# Side-chain requirements of an antibody Fv against a PqqD family protein

The target was a PqqD family protein from *Polycladospora coralii*.

Target sequence: MNYMIFSYVKTHEVENGLFIYNEENGTCYGIEGIGGVIWKGIINENSLQVIIGNIRQGYHPGITLEQDVKEFIDQLLLNSLIKLR

Starting Fv, with heavy (HC) and light (LC) chains each numbered sequentially: VH: DVQLQESGPSLVKPSQTLSLTCSVTGDSLFDIPVSWIRKFPGNRLEYMGFVYSDGDAYYNPSLKSRISITRDTSKNQYYLDLNSVTTEDTATYYCANATLTYWGQGTLVTVSA VL: DIVLTQSPATLSVTPGNSVSLSCRASQSIDNDLHWYQQKSHESPRLLIKYASSRMSGIPSRFSGSGSGTDFTLSINSVETEDFGMYFCQQSYSTAYTFGGGTKLEIK

Predicted starting complex, target first:
């Protein structure tokens, strides 16, 4: 599955992560850690499987990583920040 | 929390267009993707499609020739139109959010001559 | 379309006993399987997402397991409030599909 960010969503890099701004409704989001890696993966047009794979390589698993990534993406979808390509 | 409520006619004649409205309320004023699902007599559930905040929609291929899902952001309302209905379209119609976490109460629509 | 086959169609149980409900997919769907409860005159209620992740507010007697093609919803010590319909649903493809349901009823 591939996702894209809506044109009204702007991304700003900050010292400890990302600041996401929805220009249509004025809402703001702070994203850090693995959430930032996921968001950048979506910006770079990576598939869900590539995003999970990249996190697994750079982060020692032993955790429900795949489920956590999917749940984070669900929150991005629910907040109208991304859609399926 | 988000609350969804379906409204529209409970009786539609064959060959007509079934038109339903989903009104969304809650703590968040986010434009959310809204899905439509229907439950036939006999407890079969069918996913019909959804609409994104920018108006792009996905439709179940089985319905694609007959279905339209749209939205009005100023009213926080979402619309289902199903054209050329038959008695086989008799069902309880639900709206829900994109992950099917929050559901409306459902509205029974009977298609009968 | 990805077909989800639920079994049994009806499951009769005495309250206090434990049950397992089966959902089988026509192809691998990884863990993209979700479980819903629907009681009479109510809307579906999401119980378990992604095969095993219990939703907030769902009693711990509900648990889900499985991946690929075979999935199970387990209810330990069934309570009278648990009777009703149970559906599985897949989100592996954009063409979401539901299983035919299992009716859980009092024996």
């Amino acid at each position: 599955m591939n996702y894209m960010i809506f044109s009204y969503v702007k991304t700003h890099e900050v010292e400890n992560g990302l600041f996401i701004y929805n220009e249509e409704n004025g809402t703001c989001y702070g994203i850090e850690g693995i959430g930032g890696v996921i968001w950048k993966g979506i910006i770079n047009e990576n598939s869900l499987q590539v995003i999970i794979g990249n996190i697994r390589q750079g982060y020692h698993p032993g955790i429900t990583l795949e489920q956590d990534v999917k749940e984070f993406i669900d929150q991005l979808l629910l907040n109208s920040l991304i859609k399926l390509r | 929390d988000v609350q969804l409520q379906e409204s529209g006619p409970s009786l539609v004649k064959p060959s007509q267009t079934l038109s339903l409205t989903c009104s969304v309320t809650g703590d968040s004023l986010f434009d959310i993707p809204v899905s439509w699902i229907r439950k036939f007599p006999g407890n079969r559930l069918e996913y019909m499609g959804f609409v994104y905040s920018d108006g792009d929609a996905y439709y179940n291929p089985s319905l694609k020739s007959r279905i339209s899902i749209t939205r009005d952001t100023s009213k926080n309302q979402y619309y289902l139109d199903l054209n050329s209905v038959t008695t086989e379209d008799t069902a309880t119609y639900y709206c829900a959010n994109a992950t099917l976490t929050y559901w409306g109460q459902g509205t029974l629509v009977t298609v009968s001559a | 379309d990805i077909v989800l086959t639920q079994s049994p169609a009806t499951l009769s149980v005495t309250p206090g006993n434990s049950v397992s409900l089966s959902c089988r997919a026509s192809q691998s769907i990884d863990n993209d399987l979700h479980w819903y409860q629907q009681k009479s005159h109510e809307s579906p209620r999401l119980l378990i997402k992604y095969a095993s992740s219990r939703m907030s507010g769902i009693p711990s007697r509900f648990s889900g397991s499985g991946s690929g093609t075979d999935f199970t919803l387990s209810i330990n010590s069934v309570e009278t409030e648990d009777f009703g319909m149970y559906f599985c649903q897949q989100s592996y493809s954009t063409a979401y599909t539901f299983g035919g349901g299992t009716k859980l009823e009092i024996k």

All structures and binding outcomes were predicted from modelled interfaces, not measured.

## Mutant 1

The mutations were HC Phe30 to Lys in CDR-H1 and LC Thr94 to Leu in CDR-L3. The phenylalanine had rested against target Asn79, while the threonine had only grazed target Leu84. The pair was predicted to be harmless but no improvement, so the starting Fv remained the working design. The lysine just reached target Ser80 and the leucine stayed marginal, suggesting that the phenylalanine's packing was dispensable.

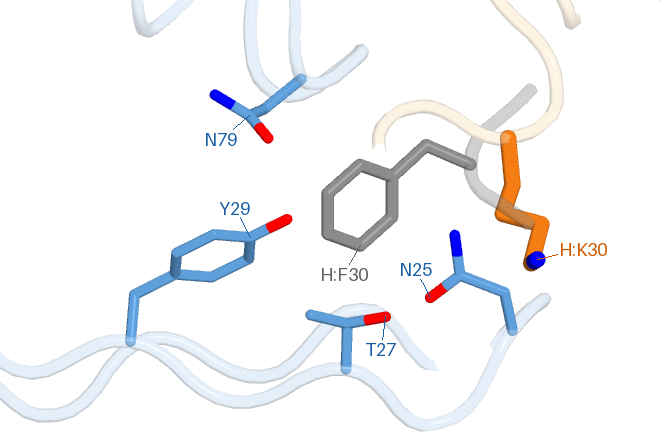
HC Phe30 (gray) to Lys (orange), with target Asn25, Thr27, Tyr29 and Asn79 in blue. Throughout, dashed lines are the polar contacts of just the one model drawn; the text goes by what most predictions agree on, which may be fewer bonds.

## Mutant 2

HC Tyr52 to Phe, Ser53 to His and Asp54 to Gln in CDR-H2 accompanied LC Lys49 to Asn in the framework. The HC residues had engaged target Phe6, Tyr8, Lys83 and Leu84, and the lysine had met target Glu71. Predicted affinity fell sharply, and no reliable pose emerged. Removing both the hydroxyl bonded to the target Leu84 backbone and the charge paired with target Lys83 may have contributed.

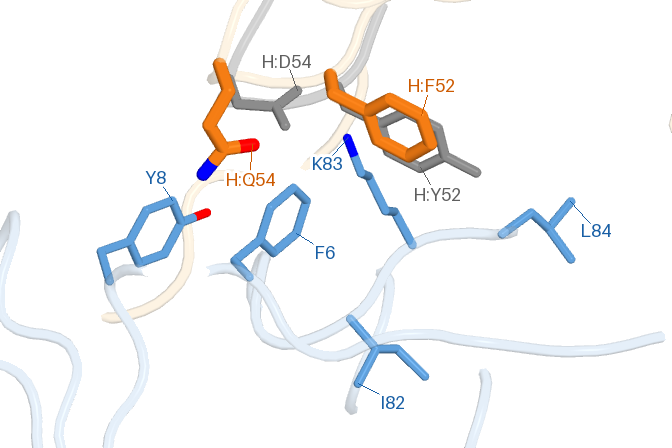
HC Tyr52 to Phe and Asp54 to Gln, overlaid on the earlier pose near target Phe6, Lys83 and Leu84.

## Mutant 3

This mutant combined HC Ile32 to Leu, Asp56 to Lys and Tyr58 to Asn with LC Ser53 to Thr. The aspartate had paired with target Lys83 and the serine had hydrogen-bonded to target Gln67 and Glu71; the others made little or no contact. The set was predicted to be severely damaging. The binding geometry was uncertain, although repulsion between the new lysine and target Lys83 was a plausible cause.

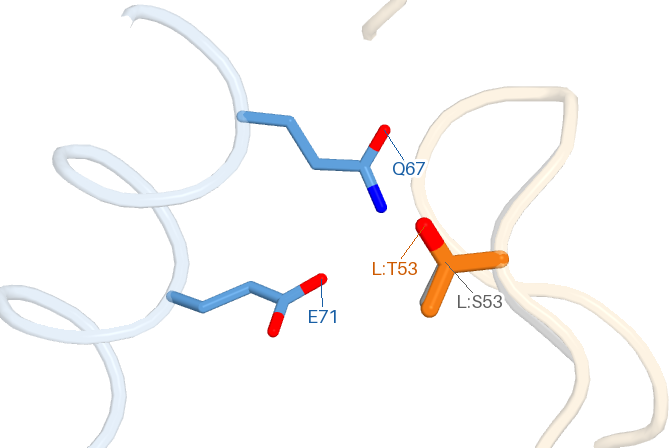
LC Ser53 to Thr, overlaid on the earlier pose beside target Gln67 and Glu71.

## Mutant 4

HC Asn97 to Ser and Thr99 to Ala shortened CDR-H3 residues lying against target Leu78. LC Ser53 to Thr altered a partner of target Gln67 and Glu71, and LC Ser93 to Leu a faint contact with target Met1. The mutant was expected to be a weaker binder. It could not be placed reliably, so poorer coverage of target Leu78 remained a conjecture.

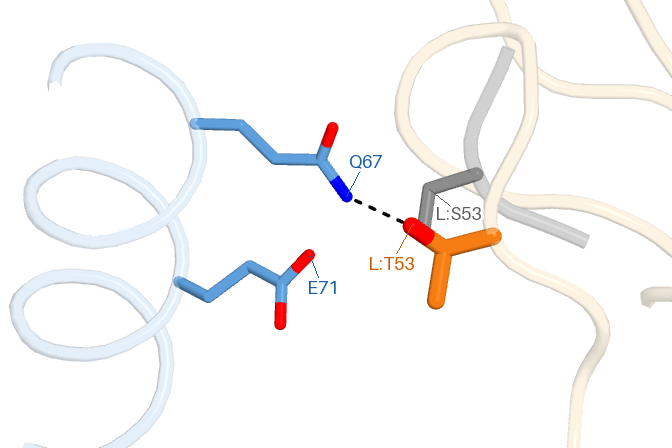
LC Ser53 to Thr, with target Gln67 and Glu71.

## Mutant 5

HC Ile32 to Tyr and Thr99 to Phe were joined by LC Asn31 to Ser and Thr94 to Met. HC Thr99 had lain against target Asp74 and Leu78, the asparagine had hydrogen-bonded to target Lys70, and the others were peripheral. A large loss of predicted affinity followed. The aromatic rings may have crowded the interface, but there was no dependable pose to show this.

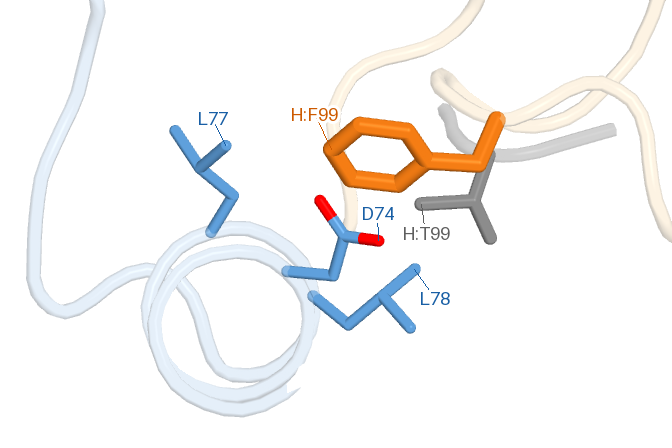
HC Thr99 to Phe, with target Asp74, Leu77 and Leu78.

## Mutant 6

LC Ser53 to Arg replaced the CDR-L2 hydroxyl that had bonded to target Gln67 and Glu71. Predicted affinity rose, and the mutant became the working design. Arginine kept the bond to target Gln67, lay along both former partners, and formed salt bridges with target Asp68 and Glu71. LC Ser52 also gained a hydrogen bond to target Gln67, while LC Tyr50 exchanged its packing there for a backbone hydrogen bond. A long, positive side chain probably suited this acidic helix by reaching charges that serine could not neutralize.

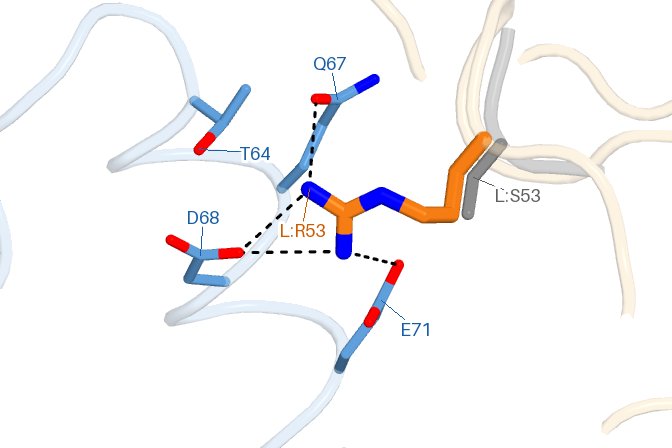
LC Ser53 to Arg, with target Gln67, Asp68 and Glu71.

## Mutant 7

CDR-H1 received HC Phe30 to Leu and Pro33 to Gln. In the working design, the phenylalanine had sat against target Asn25 and Thr27, and the proline had skimmed target Leu77, Leu78 and Ser80. The pair was predicted to be harmful. Glutamine hydrogen-bonded to the backbone of target Leu77 and Ile82, but leucine scarcely reached target Asn25. Lost aromatic packing or lost proline rigidity may have outweighed the new bonds.

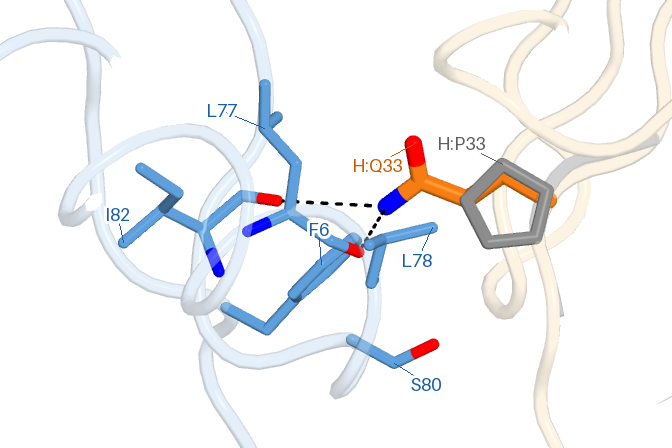
HC Pro33 to Gln, with target Leu77, Leu78, Ser80 and Ile82.

## Mutant 8

HC Thr99 to Val, against target Asp74 and Leu78, was paired with LC Thr94 to Leu, at the fringe of target Met1 and Leu84. The combination was predicted to be advantageous, and both mutations were carried forward. The contacts were unchanged. Valine's methyl in place of a hydroxyl plausibly suited target Leu78 without adding bulk, although neither mutation was tested alone.

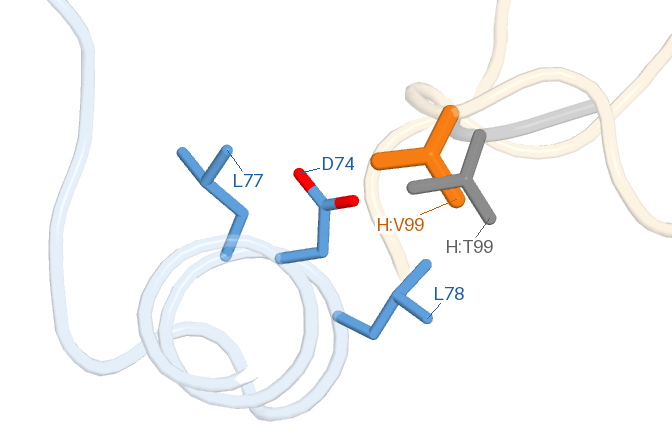
HC Thr99 to Val, with target Asp74, Leu77 and Leu78.

## Mutant 9

LC Tyr50 to Gln changed a CDR-L2 residue that had spanned target Lys70, Glu71 and Asp74 and hydrogen-bonded to the last. Predicted affinity fell. Glutamine contacted target Gln67 and Lys70 but neither acid, and LC Arg53 lost its hydrogen bond to target Gln67. The broad ring and its hydroxyl apparently covered the helix better than a flexible amide.

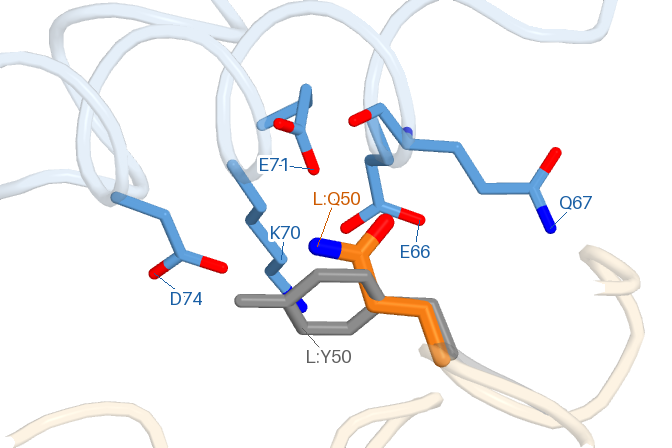
LC Tyr50 to Gln, with target Gln67, Lys70, Glu71 and Asp74.

## Mutant 10

HC Pro33 to Arg, at a light contact with target Leu77, Leu78 and Ser80, came with LC Tyr50 to Asp, where the ring had covered target Lys70, Glu71 and Asp74. A much weaker binder was expected, and its orientation was unresolved. The aspartate may have repelled the target's acids, or the arginine may have fitted poorly beside its leucines.

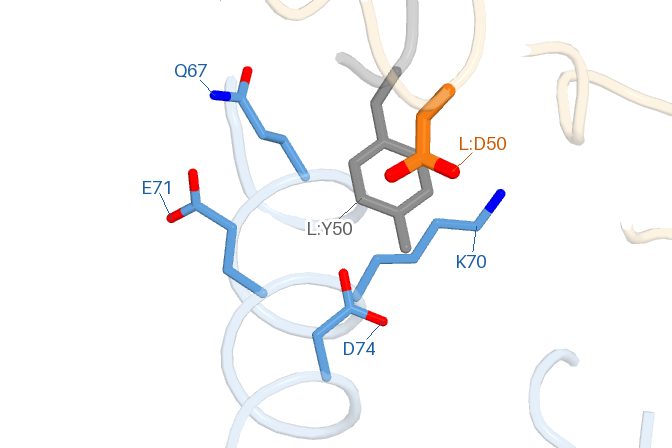
LC Tyr50 to Asp, with target Lys70, Glu71 and Asp74.

## Mutant 11

HC Ile32 to Met, Ser53 to Ala and Ala57 to Thr were combined with LC Tyr92 to Asp. The serine had hydrogen-bonded to target Tyr8, the isoleucine had brushed target Leu78 and Ser80, the tyrosine had grazed target Met1, and HC Ala57 had no steady partner. The set was predicted to be helpful and entered the working design. The bond to target Tyr8 disappeared, and no new side chain made substantial contact. Elsewhere, LC Asp30 gained a salt bridge with target Lys70 but approached the like-charged target Glu66. These mixed changes did not clearly explain the gain.

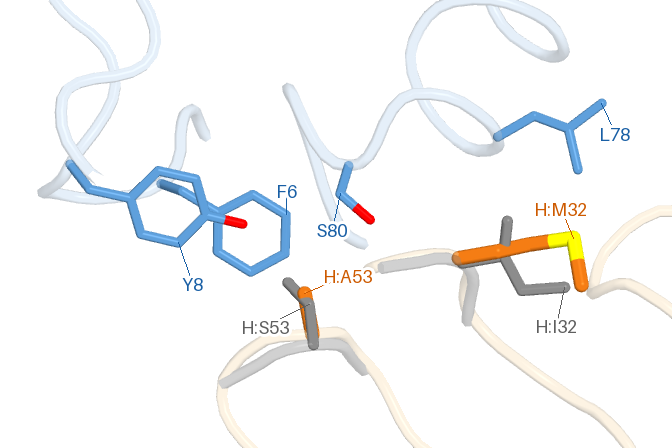
HC Ser53 to Ala and Ile32 to Met, with target Phe6, Tyr8, Leu78 and Ser80.

## Mutant 12

CDR-L2 received LC Arg53 to Thr and Met55 to Val. The arginine had bridged target Asp68 and Glu71, whereas the methionine had no consistent contact. Together they lowered predicted affinity. Threonine only brushed target Gln67 and Glu71, and LC Tyr50 lost its backbone hydrogen bond to target Gln67. The missing salt bridges were the likeliest cause.

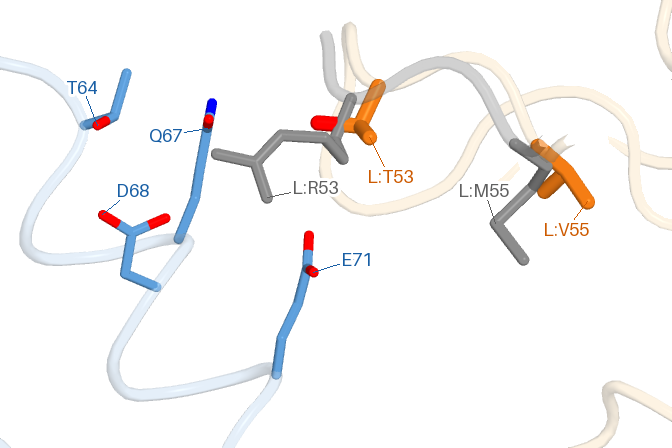
LC Arg53 to Thr and Met55 to Val, with target Gln67, Asp68 and Glu71.

## Mutant 13

HC Asp54 to Glu lengthened an acid that had touched target Phe6 and paired with target Lys83. The mutation was predicted to be damaging. Glutamate retained both interactions and added packing against target Tyr8, so the contacts did not account for the loss. The longer side chain may have been costlier to hold in place.

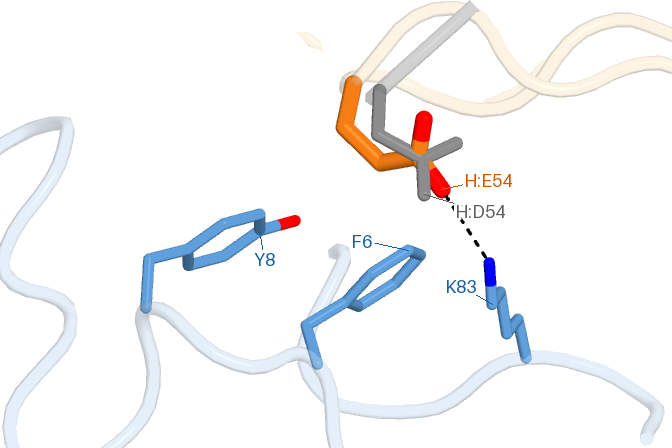
HC Asp54 to Glu, with target Phe6, Tyr8 and Lys83.

## Mutant 14

LC Asp32 to Glu extended a CDR-L1 salt-bridge partner of target Lys70, and LC Leu94 to Met altered a slight contact with target Met1 and Leu84. The result was expected to bind more weakly. Glutamate kept the bridge and added packing against that lysine, while methionine remained peripheral, leaving no evident explanation in the contacts.

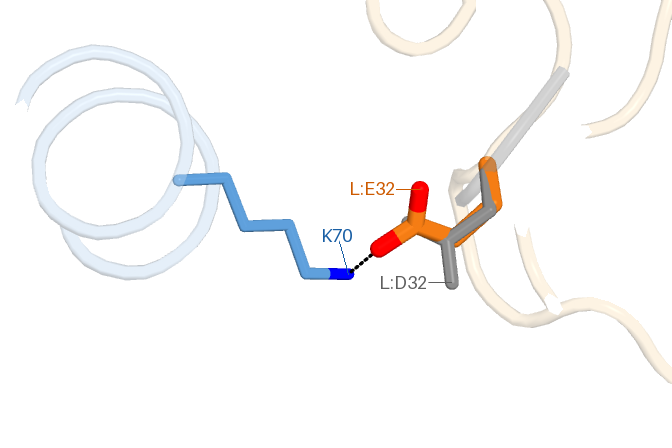
LC Asp32 to Glu, with target Lys70.

## Mutant 15

HC Met32 to Leu and Val99 to Thr, both near target Leu78, accompanied LC Asn31 to Asp and Ser91 to Asp. The asparagine had hydrogen-bonded to target Lys70, and the serine had just reached target Met1. Predicted affinity fell steeply. LC Asp31 formed a salt bridge with target Lys70 but sat near target Glu66, and HC Pro33 lost the packing it had by then made against target Leu78. Charge repulsion and poorer nonpolar contact could both have contributed.

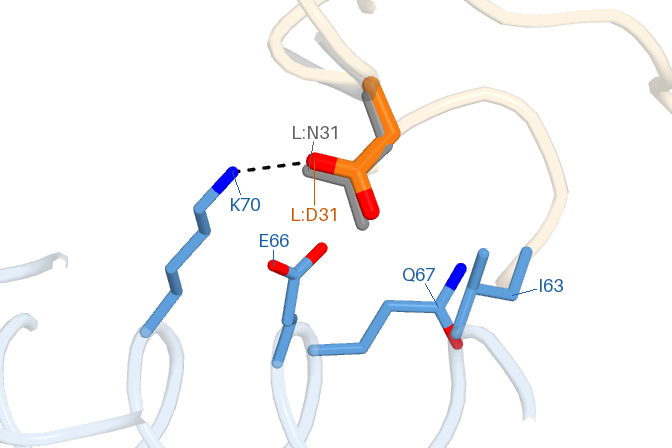
LC Asn31 to Asp, with target Glu66, Gln67 and Lys70.

## Mutant 16

HC Tyr52 to Ile and Asp54 to Ile replaced partners of target Phe6 and Lys83. LC Asp32 to Glu changed a partner of target Lys70, and LC Arg53 to Leu that of target Asp68 and Glu71. The combination was predicted to be very harmful and yielded no trustworthy pose. The aliphatic replacements could not form the earlier polar bonds, which probably mattered.

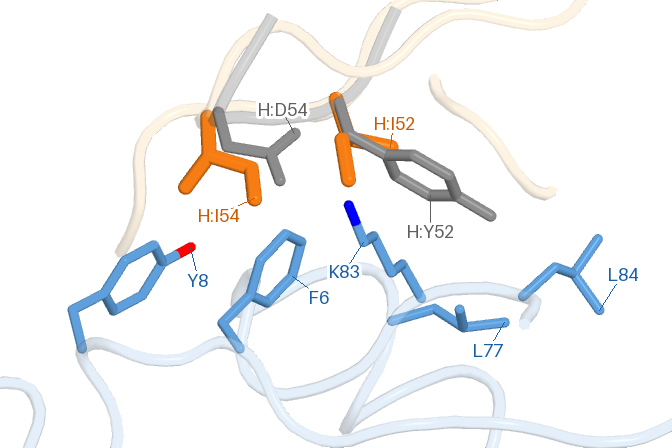
HC Tyr52 to Ile and Asp54 to Ile, overlaid on the earlier pose near target Phe6, Lys83 and Leu84.

## Mutant 17

HC Tyr52 to Asp removed a ring lying against target Phe6 and Lys83, with its hydrogen bond to the target Leu84 backbone. This alone was expected to give a far weaker binder. Aspartate still touched target Phe6 and gained a salt bridge with target Lys83, but the backbone bond vanished and HC Pro33 lost its packing against target Leu78. An extra charge pair apparently could not replace tyrosine's bulk and reach.

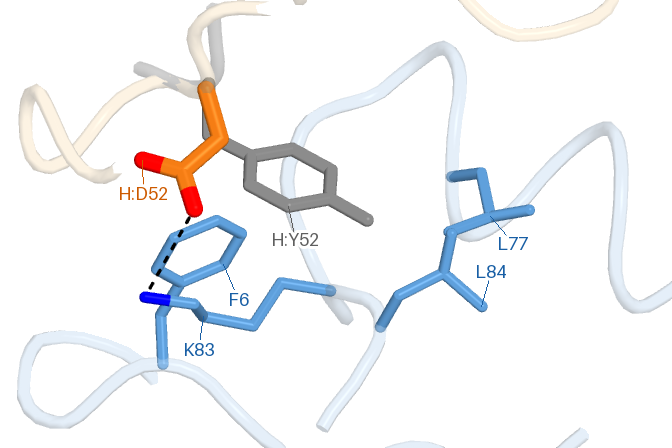
HC Tyr52 to Asp, with target Phe6, Lys83 and Leu84.

## Mutant 18

LC Arg53 to Thr, now made alone, removed the charge paired with target Asp68 and Glu71. Predicted affinity fell. Threonine hydrogen-bonded to target Gln67, but LC Tyr50 and Ser52 lost their bonds to that residue. Like the original serine, a short hydroxyl side chain seemed a poorer match for the acidic helix than arginine.

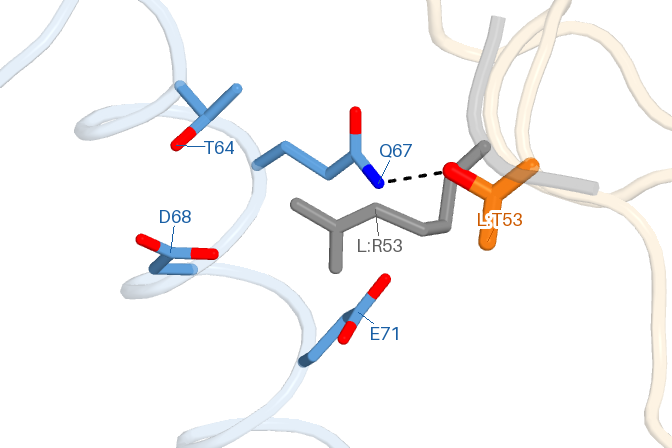
LC Arg53 to Thr, with target Gln67, Asp68 and Glu71.

## The final design and the target's preferences

Mutant 11 was the best design, with predicted affinity far above that of the start. It carried HC Ile32 to Met, Ser53 to Ala, Ala57 to Thr and Thr99 to Val, together with LC Ser53 to Arg, Tyr92 to Asp and Thr94 to Leu.

Final sequence: VH: DVQLQESGPSLVKPSQTLSLTCSVTGDSLFDMPVSWIRKFPGNRLEYMGFVYADGDTYYNPSLKSRISITRDTSKNQYYLDLNSVTTEDTATYYCANAVLTYWGQGTLVTVSA VL: DIVLTQSPATLSVTPGNSVSLSCRASQSIDNDLHWYQQKSHESPRLLIKYASRRMSGIPSRFSGSGSGTDFTLSINSVETEDFGMYFCQQSDSLAYTFGGGTKLEIK

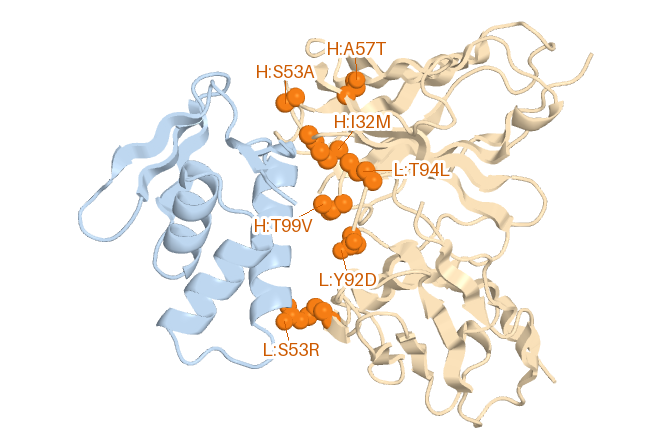
The final complex, with the target pale blue, the binder pale orange and side chains differing from the start as orange spheres.

Along the target helix, the predictions favored a long cation at LC position 53, facing target Asp68 and Glu71, and tyrosine at LC position 50, reaching target Asp74. LC Asp30, Asn31 and Asp32 surrounded target Lys70. HC Pro33, Asn97 and Val99 covered target Leu78, where a compact, nonpolar residue appeared preferable at HC position 99, although that evidence came only from combined mutations.

Around target Phe6, Lys83 and Leu84, the predictions favored tyrosine at HC position 52, supplying both packing and a backbone hydrogen bond. HC Asp54 and Asp56 paired with target Lys83, and aspartate was preferred over glutamate at the former position.

The predictions argued against exchanging either tyrosine for a smaller polar residue or giving up the arginine. Less directly, they disfavored positive charge near target Lys83, further acid near target Glu66 and bulky rings beside target Leu78. Additional hydrogen bonds or salt bridges did not ensure higher predicted affinity when existing packing was lost.